# Side-chain swaps in a minibinder against Immunity protein 42

The surface that the binder covered on Immunity protein 42, from Flavobacteriaceae, was built mostly of loops, with a short stretch of helix. It offered a hydrophobic patch of methionine, leucine and tyrosine side chains, bordered by polar and acidic groups. The binder was a 69-residue miniprotein that met this patch with its β-strands.

Target sequence: MIVGNKKSFAVEFTQSESNPKMGYGKVWIQNEFYGTKEDLIYFQGYLISLLDELINTKEIDFEFEKLSDSELFECFENKPNRDDYLIRGATFTDDFIAYGFEKNGDVNLIWKIRNDKEILFSDLIDYETEIKFCHTEKLEIENIKSELQEKNSL

Starting binder sequence: PDIIVQVKDEAIRERIRARVEPVAREELIVLVKERRDHYRLEVADGDRIYEHDVPFDRPDLIADLVARV

Backbone model:
Amino acid sequence: MIVGNKKSFAVEFTQSESNPKMGYGKVWIQNEFYGTKEDLIYFQGYLISLLDELINTKEIDFEFEKLSDSELFECFENKPNRDDYLIRGATFTDDFIAYGFEKNGDVNLIWKIRNDKEILFSDLIDYETEIKFCHTEKLEIENIKSELQEKNSL
Amino acid sequence: PDIIVQVKDEAIRERIRARVEPVAREELIVLVKERRDHYRLEVADGDRIYEHDVPFDRPDLIADLVARV
């Protein structure tokens, strides 16, 4: 099931038949996906919590606004800035390193797949190793979150 | 409680379930996942999630951790 638009922001998910509070899911931003659909998760604490994390991203500091996307990723990798912008996610996003920030009402997500350990999930084996740079309106994420919760168990 | 143990070895899986069941509060969802070099314990209590990585040689810790929730 898909809620939203993959070209802007969407959540793709499948509820477990044995427990509809659990299942599989990932997010889509500008036709790029973040997370694996092969890890069994608790939707409220994992998928919905990720959406809340994206909604609550910190506004980017002025000193960083001039940096390119790859310069930002490297900057955030330095310890003084890392915790302010780190997107922690949950187990279904553990194969990624991600940073997020708000700019001009948009949520921005910068991420890449980790390659320091064996990938356990088949949907990630061929994932591109390049840094991904995507953004979407905060309001769109909020609307998708609300729709997911109205469609039960999420 | 709802207890899901995704562990390949049947004997370990059954031991984990048997030790967790008597200590888990009724409303909990307990999920144990096997990873590359550890177990991942995930306990849901409503909208609160408790997570812990447990060494493969200490599956006995899983029930102790669940009991503390």

All structures here were predicted, and every change in binding was computed from them rather than measured.

At the start, binder residues I4, I29 and L31 covered the patch formed by target M22, L40 and Y42. Binder A44 and I49 also rested against target Y42, while binder E42 and E51 hydrogen-bonded to target Y46. Binder K33 and R35 formed salt bridges with target D39, and binder R36 with target D95. Each mutant was made from, and compared with, the best design up to that point, called the parent sequence.

## 1. I29->R

The predicted affinity of the I29->R mutant, set against the parent sequence, came out behind. On the binder's second strand, I29 had lain against target M22 and Y42. With arginine there, the binder could not be placed reliably on the target. A long, charged side chain probably suited these largely nonpolar neighbours poorly, and isoleucine stayed.

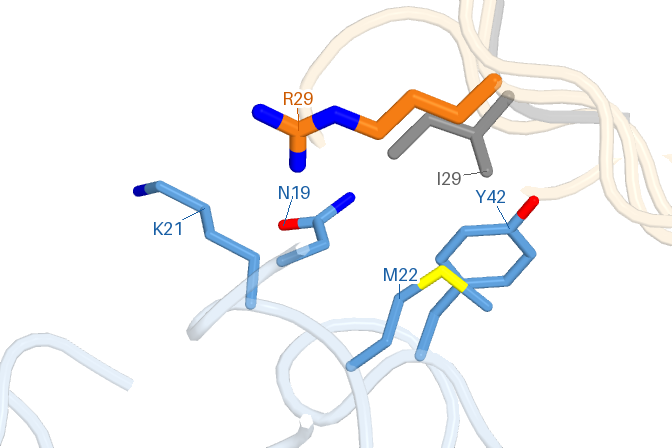
The I29->R swap, with the old side chain in gray, the new one in orange, and target N19, K21, M22 and Y42 in blue. Dashes in these pictures mark polar contacts in a single prediction; the description keeps to bonds found in a majority of the models.

## 2. E42->G

No effect on affinity was expected from E42->G. The glutamate, on the third strand, had leaned on target Y46 and hydrogen-bonded to it, whereas glycine only grazed that residue. Elsewhere, binder K33 settled against target D39, and binder R40 gained a salt bridge with target D94. These gains may have offset the loss. The swap was not kept.

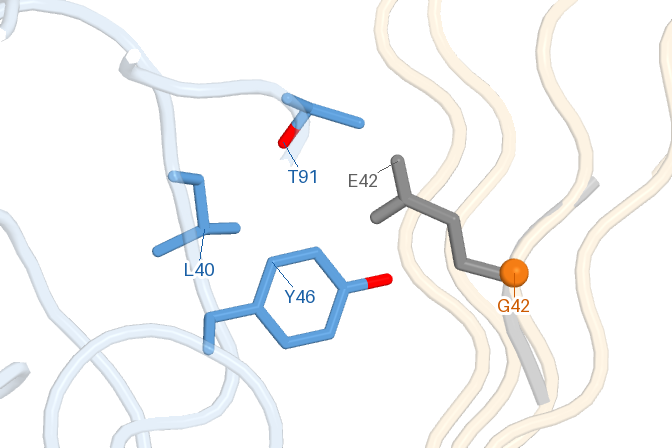
The E42->G swap beside target L40, Y46 and T91.

## 3. I62->V

Relative to the parent sequence, I62->V was predicted to be beneficial for binding. The swap removed one carbon from a side chain in the binder's second helix. Neither residue made lasting contact with the target, so the contacts did not explain the gain. V62 was carried forward.

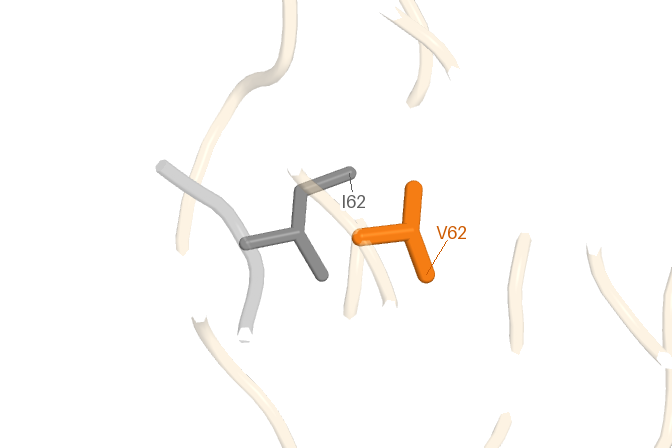
The I62->V swap, with no target residue near enough to be drawn.

## 4. I49->Y

I49->Y was modelled as a probable improvement on the target. On the fourth strand, isoleucine had rested against target Y42, G45 and Y46. Tyrosine kept those contacts and added a hydrogen bond to the backbone of G45. Its ring and hydroxyl can combine nonpolar packing with polar bonding, which may have helped in this pose. Y49 entered the parent sequence.

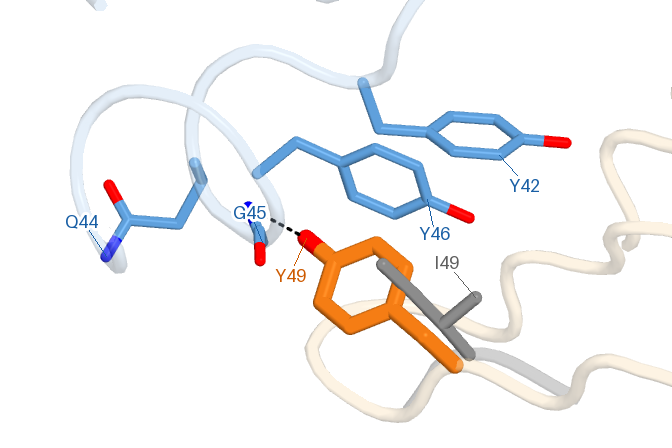
The I49->Y swap among target Y42, Q44, G45 and Y46.

## 5. A44->G

The computed affinity of the A44->G mutant came out far behind that of the parent sequence. The alanine methyl group, on the third strand, had pressed against target Y42, which glycine hardly reached. Glycine also tends to destabilize β-strands, so both lost packing and added flexibility may have contributed. New contacts from binder R36 to target D95, E118 and L120 did not compensate, and alanine stayed.

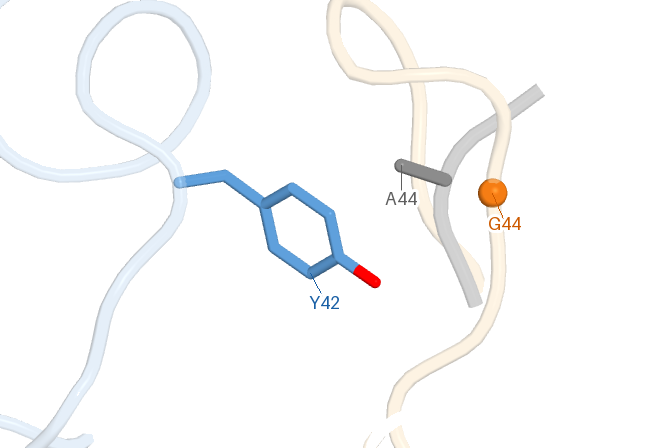
The A44->G swap next to target Y42.

## 6. I29->V + E51->D

The predicted effect of I29->V + E51->D on affinity was beneficial. Valine preserved the packing of binder position 29 against target M22 and Y42, along with its backbone hydrogen bond to Y42. On the fourth strand, the shorter aspartate lost the hydrogen bond from E51 to target Y46. Binder R36 meanwhile gained contacts with target D95, K117 and E118.

Neither swap could be credited alone, but the result suggested that a smaller hydrophobic residue sufficed at 29 and that the bond from 51 was dispensable. Both swaps were kept.

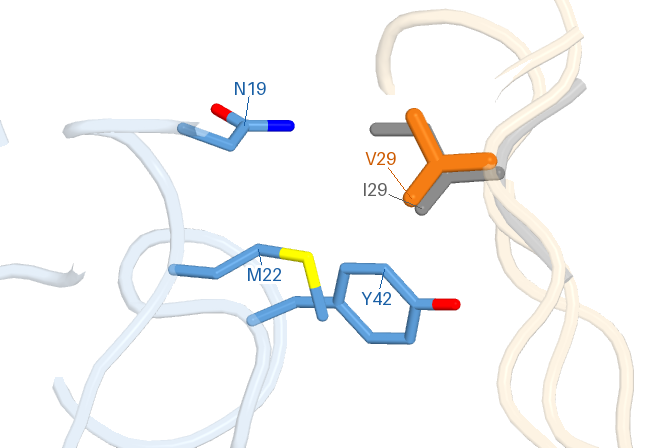
The I29->V swap with target N19, M22 and Y42.

## 7. D2->V + Y49->L

D2->V + Y49->L was predicted to be strongly detrimental to binding. On the first strand, D2 had only brushed target N19, and valine made no persistent contact. Leucine at 49 lay against target Y42 and Y46 but lost the tyrosine's packing and hydrogen bond with G45. The larger change in contacts was at 49, although either swap could have been costly. Both were discarded.

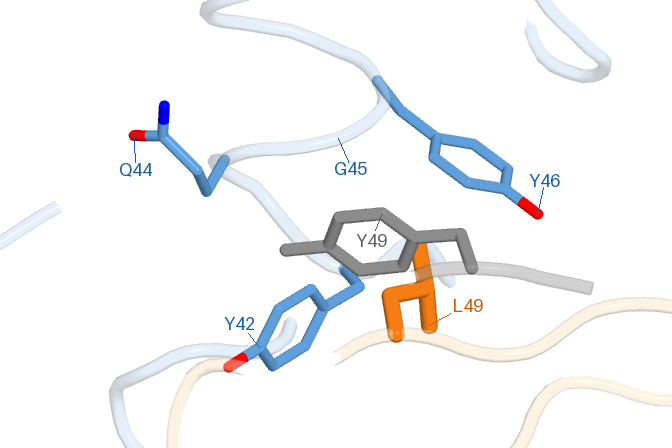
The Y49->L swap with target Y42, Q44, G45 and Y46.

## 8. K33->Q + R36->G + Y49->I

K33->Q + R36->G + Y49->I was modelled as a severe impairment, and no trustworthy bound arrangement emerged. In the parent sequence, K33 on the second strand had paired with target D39 and hydrogen-bonded to T91 and the L40 backbone. The binder's loop residue R36 had paired with target D95 and lain along K117, E118 and L120.

The mutant removed both positive charges from an acidic region, together with the bond from Y49 to target G45. Any of these losses could have mattered, and none of the swaps was kept.

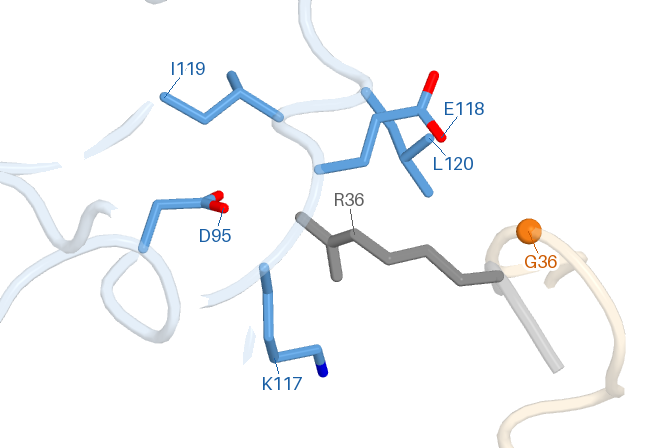
The R36->G swap beside target D95, K117, E118, I119 and L120.

## 9. Y49->L

With Y49->L alone, predicted affinity came out far behind the parent sequence. Tyrosine had contacted target Y42 and G45 and bonded to the G45 backbone, whereas leucine merely skimmed G45. Binder L31 traded target Y42 for M22, binder R40 left target T91, and binder E42 lost a backbone hydrogen bond to target Y42. The tyrosine therefore seemed to influence how the neighbouring strands sat, and its loss could have accounted for mutant 7. Y49 stayed.

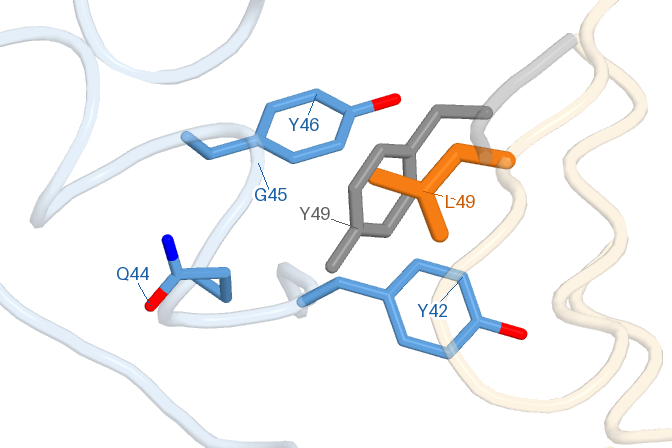
The single Y49->L swap among target Y42, Q44, G45 and Y46.

## 10. Q6->E + I12->T + A44->L

The computed effect of Q6->E + I12->T + A44->L on affinity was beneficial, and the binder shifted on the target. On the first strand, E6 kept the glutamine's contact with target L40 and added a hydrogen bond to Y24, whose hydroxyl is a natural partner for a carboxylate. The larger L44 lay against target Y46, where alanine had met Y42. Position 12, in the first helix, had no lasting target contact before or after.

In the new pose, binder D2 gained a salt bridge with target K21, and binder L31 exchanged target Y42 for M22 and I41. The hydrogen bonds from binder V29 to target Y42 and from binder K33 to target T91 disappeared. The gain could not be assigned to one swap, and all three were carried forward.

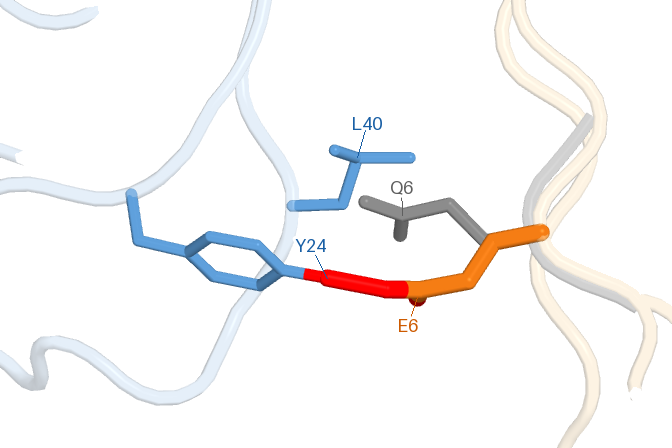
The Q6->E swap with target Y24 and L40, the old binder laid onto the new pose.

## 11. Y49->L

Relative to the new parent sequence, Y49->L was predicted to be strongly detrimental to binding. After the shift, Y49 made only glancing contact with target Y46 and T91. Leucine likewise grazed Y46, and binder L44 gained contact with target Y42. These small differences did not explain so large a penalty. The bond to G45, already absent, could not have been the tyrosine's whole value. The swap was rejected.

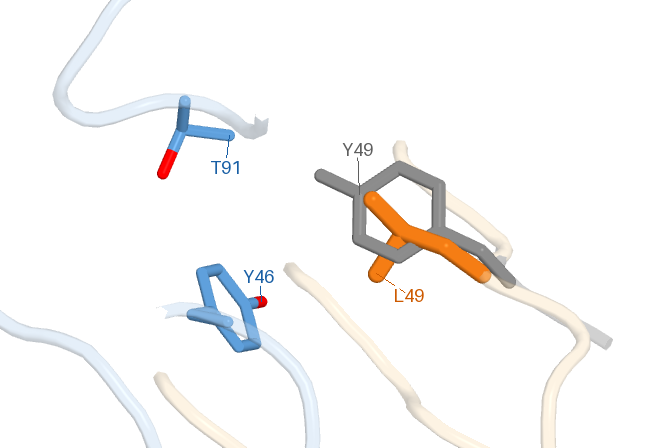
The Y49->L swap near target Y46 and T91.

## 12. L28->G + D47->S + Y49->L

L28->G + D47->S + Y49->L was modelled as a large impairment on the target. Binder loop positions 28 and 47 had no stable target contact in either form. L49 settled against target Y46, while binder E42 and L44 gained contacts with target T91 and Y42, respectively. Extra contacts thus did not guarantee a better prediction. Y49->L had been enough for a large loss by itself, leaving the effect of the loop swaps unresolved. The parent sequence stood.

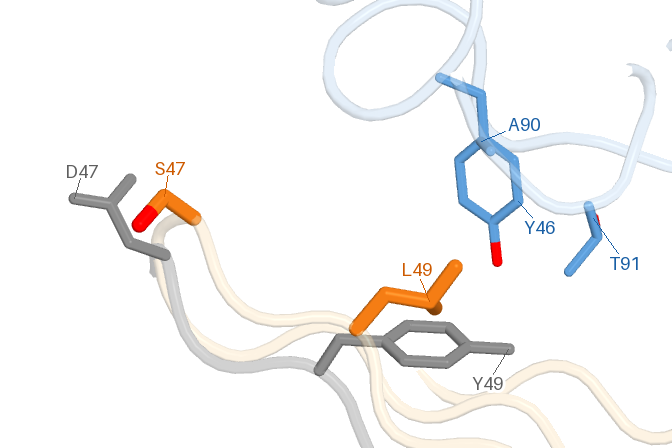
The Y49->L and D47->S swaps with target Y46, A90 and T91.

## 13. P22->A

The predicted affinity of the P22->A mutant came out about even with the parent sequence. Alanine usually suits a helix better than proline does, but this position in the binder's first helix did not engage the target with either residue. Proline was retained.

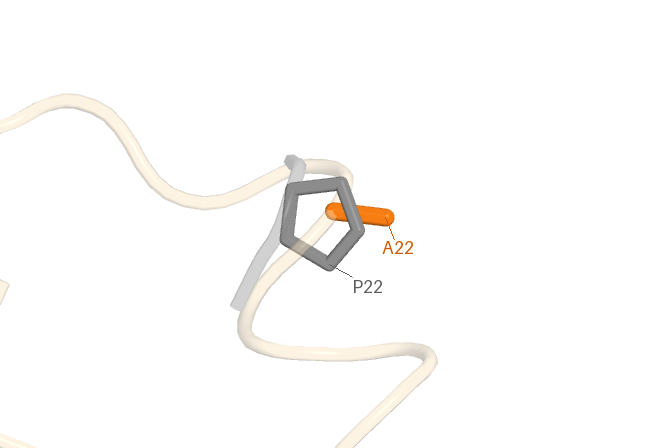
The P22->A swap, with no target residue close enough to appear.

## 14. D47->S

No effect on affinity was expected from D47->S. Neither aspartate nor serine in this binder loop held a contact with the target, so the charge appeared unimportant. This also made the swap an unlikely cause of the loss in mutant 12. The parent sequence kept D47.

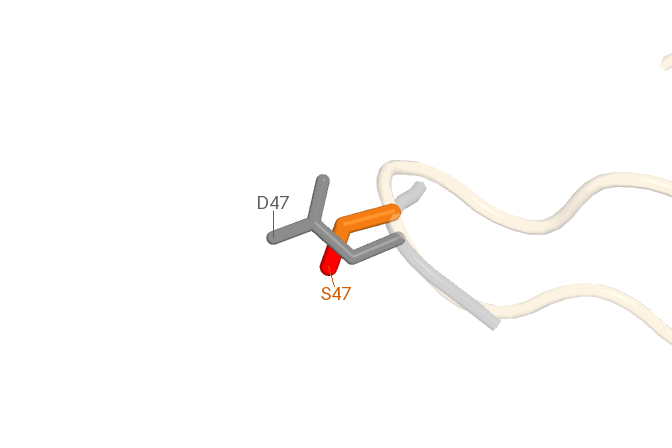
The D47->S swap, with no target residue within drawing range.

## 15. E6->Q + V29->I + Y49->I

E6->Q + V29->I + Y49->I, which restored three starting residues, was predicted to be highly detrimental to binding. Q6 still touched target L40 but lost the hydrogen bond to Y24. I29 covered target M22 and Y42 as valine had, and I49 lay against target G45 and Y46. Elsewhere, binder D2 lost its salt bridge with target K21, and binder L31 parted from target L40 and I41. The result was consistent with a preference for E6 and Y49 but isolated neither, and the mutant was dropped.

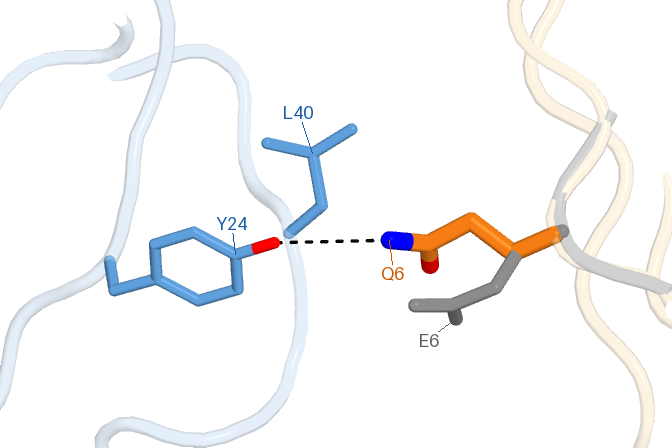
The E6->Q swap with target Y24 and L40, the old binder superimposed on the new pose.

## 16. I4->M + K33->Y + L44->H

I4->M + K33->Y + L44->H was modelled as a major impairment, with no dependable placement of the binder. I4, on the first strand, had covered target M22 and L40. Binder K33 had engaged target D39 and L40, and binder L44 had met target Y46. Methionine is more flexible than isoleucine, tyrosine cannot replace lysine's charge, and histidine is more polar than leucine. Each was a plausible cause, and all were discarded.

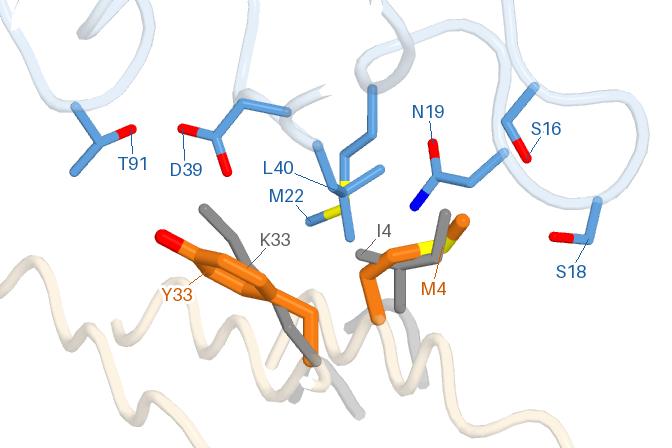
The I4->M and K33->Y swaps with target S16, S18, N19, M22, D39, L40 and T91.

## 17. D2->V

The computed affinity of the D2->V mutant came out far behind the parent sequence. Aspartate had lain against target K21 and formed a salt bridge with it, whereas valine only brushed target N19 and M22. Loss of the charge pair was the likely cause, suggesting that a residue with little contact before the pose shifted was important after it. D2 stayed.

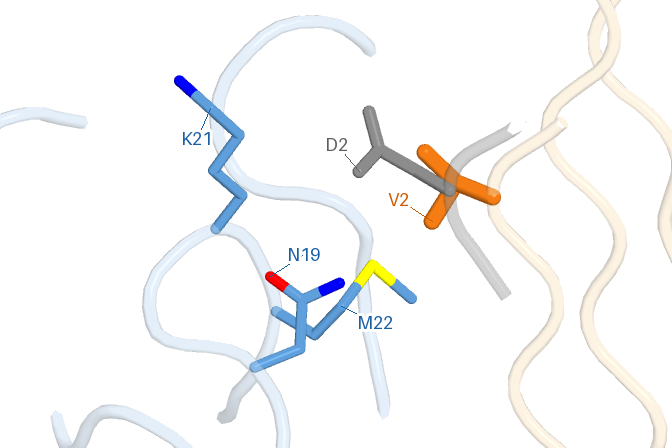
The D2->V swap beside target N19, K21 and M22.

## The resulting design and the target's preferences

The best design overall was mutant 10, which carried Q6->E + I12->T + I29->V + A44->L + I49->Y + E51->D + I62->V. Its predicted binding was far better than that of the start, and its interface was modelled with confidence.

Final binder sequence: PDIIVEVKDEATRERIRARVEPVAREELVVLVKERRDHYRLEVLDGDRYYDHDVPFDRPDLVADLVARV

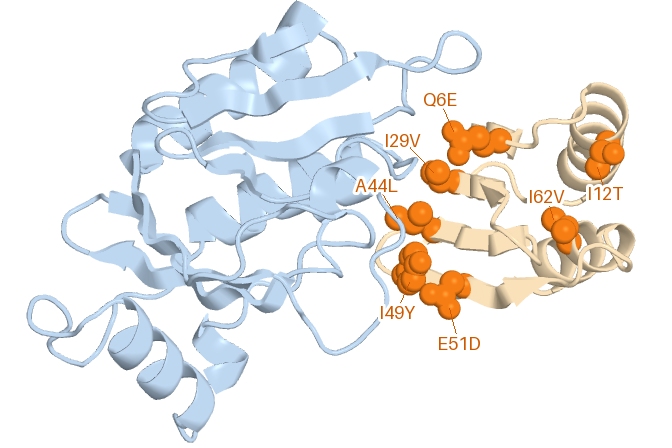
The whole final complex, with the target in pale blue, the binder in pale orange and the side chains that differ from the start as orange spheres.

The predictions favored a hydrophobic centre, with binder I4, V29, L31 and L44 covering target M22, L40, I41, Y42 and Y46. Around it they favored matched polar partners: binder D2 for target K21, E6 for target Y24, and the basic K33 and R35 for target D39. Of these polar residues, only D2 was tested alone. Binder E42 bonded to target Y46, but its removal had been neutral in the starting design.

The predictions also favored tyrosine over leucine or isoleucine at binder position 49, even where its contacts were slight, and valine at 62 for reasons the interface did not reveal. They argued against arginine at 29, glycine at 44 and valine at 2, and, less certainly, against removing the positive charges at 33 and 36.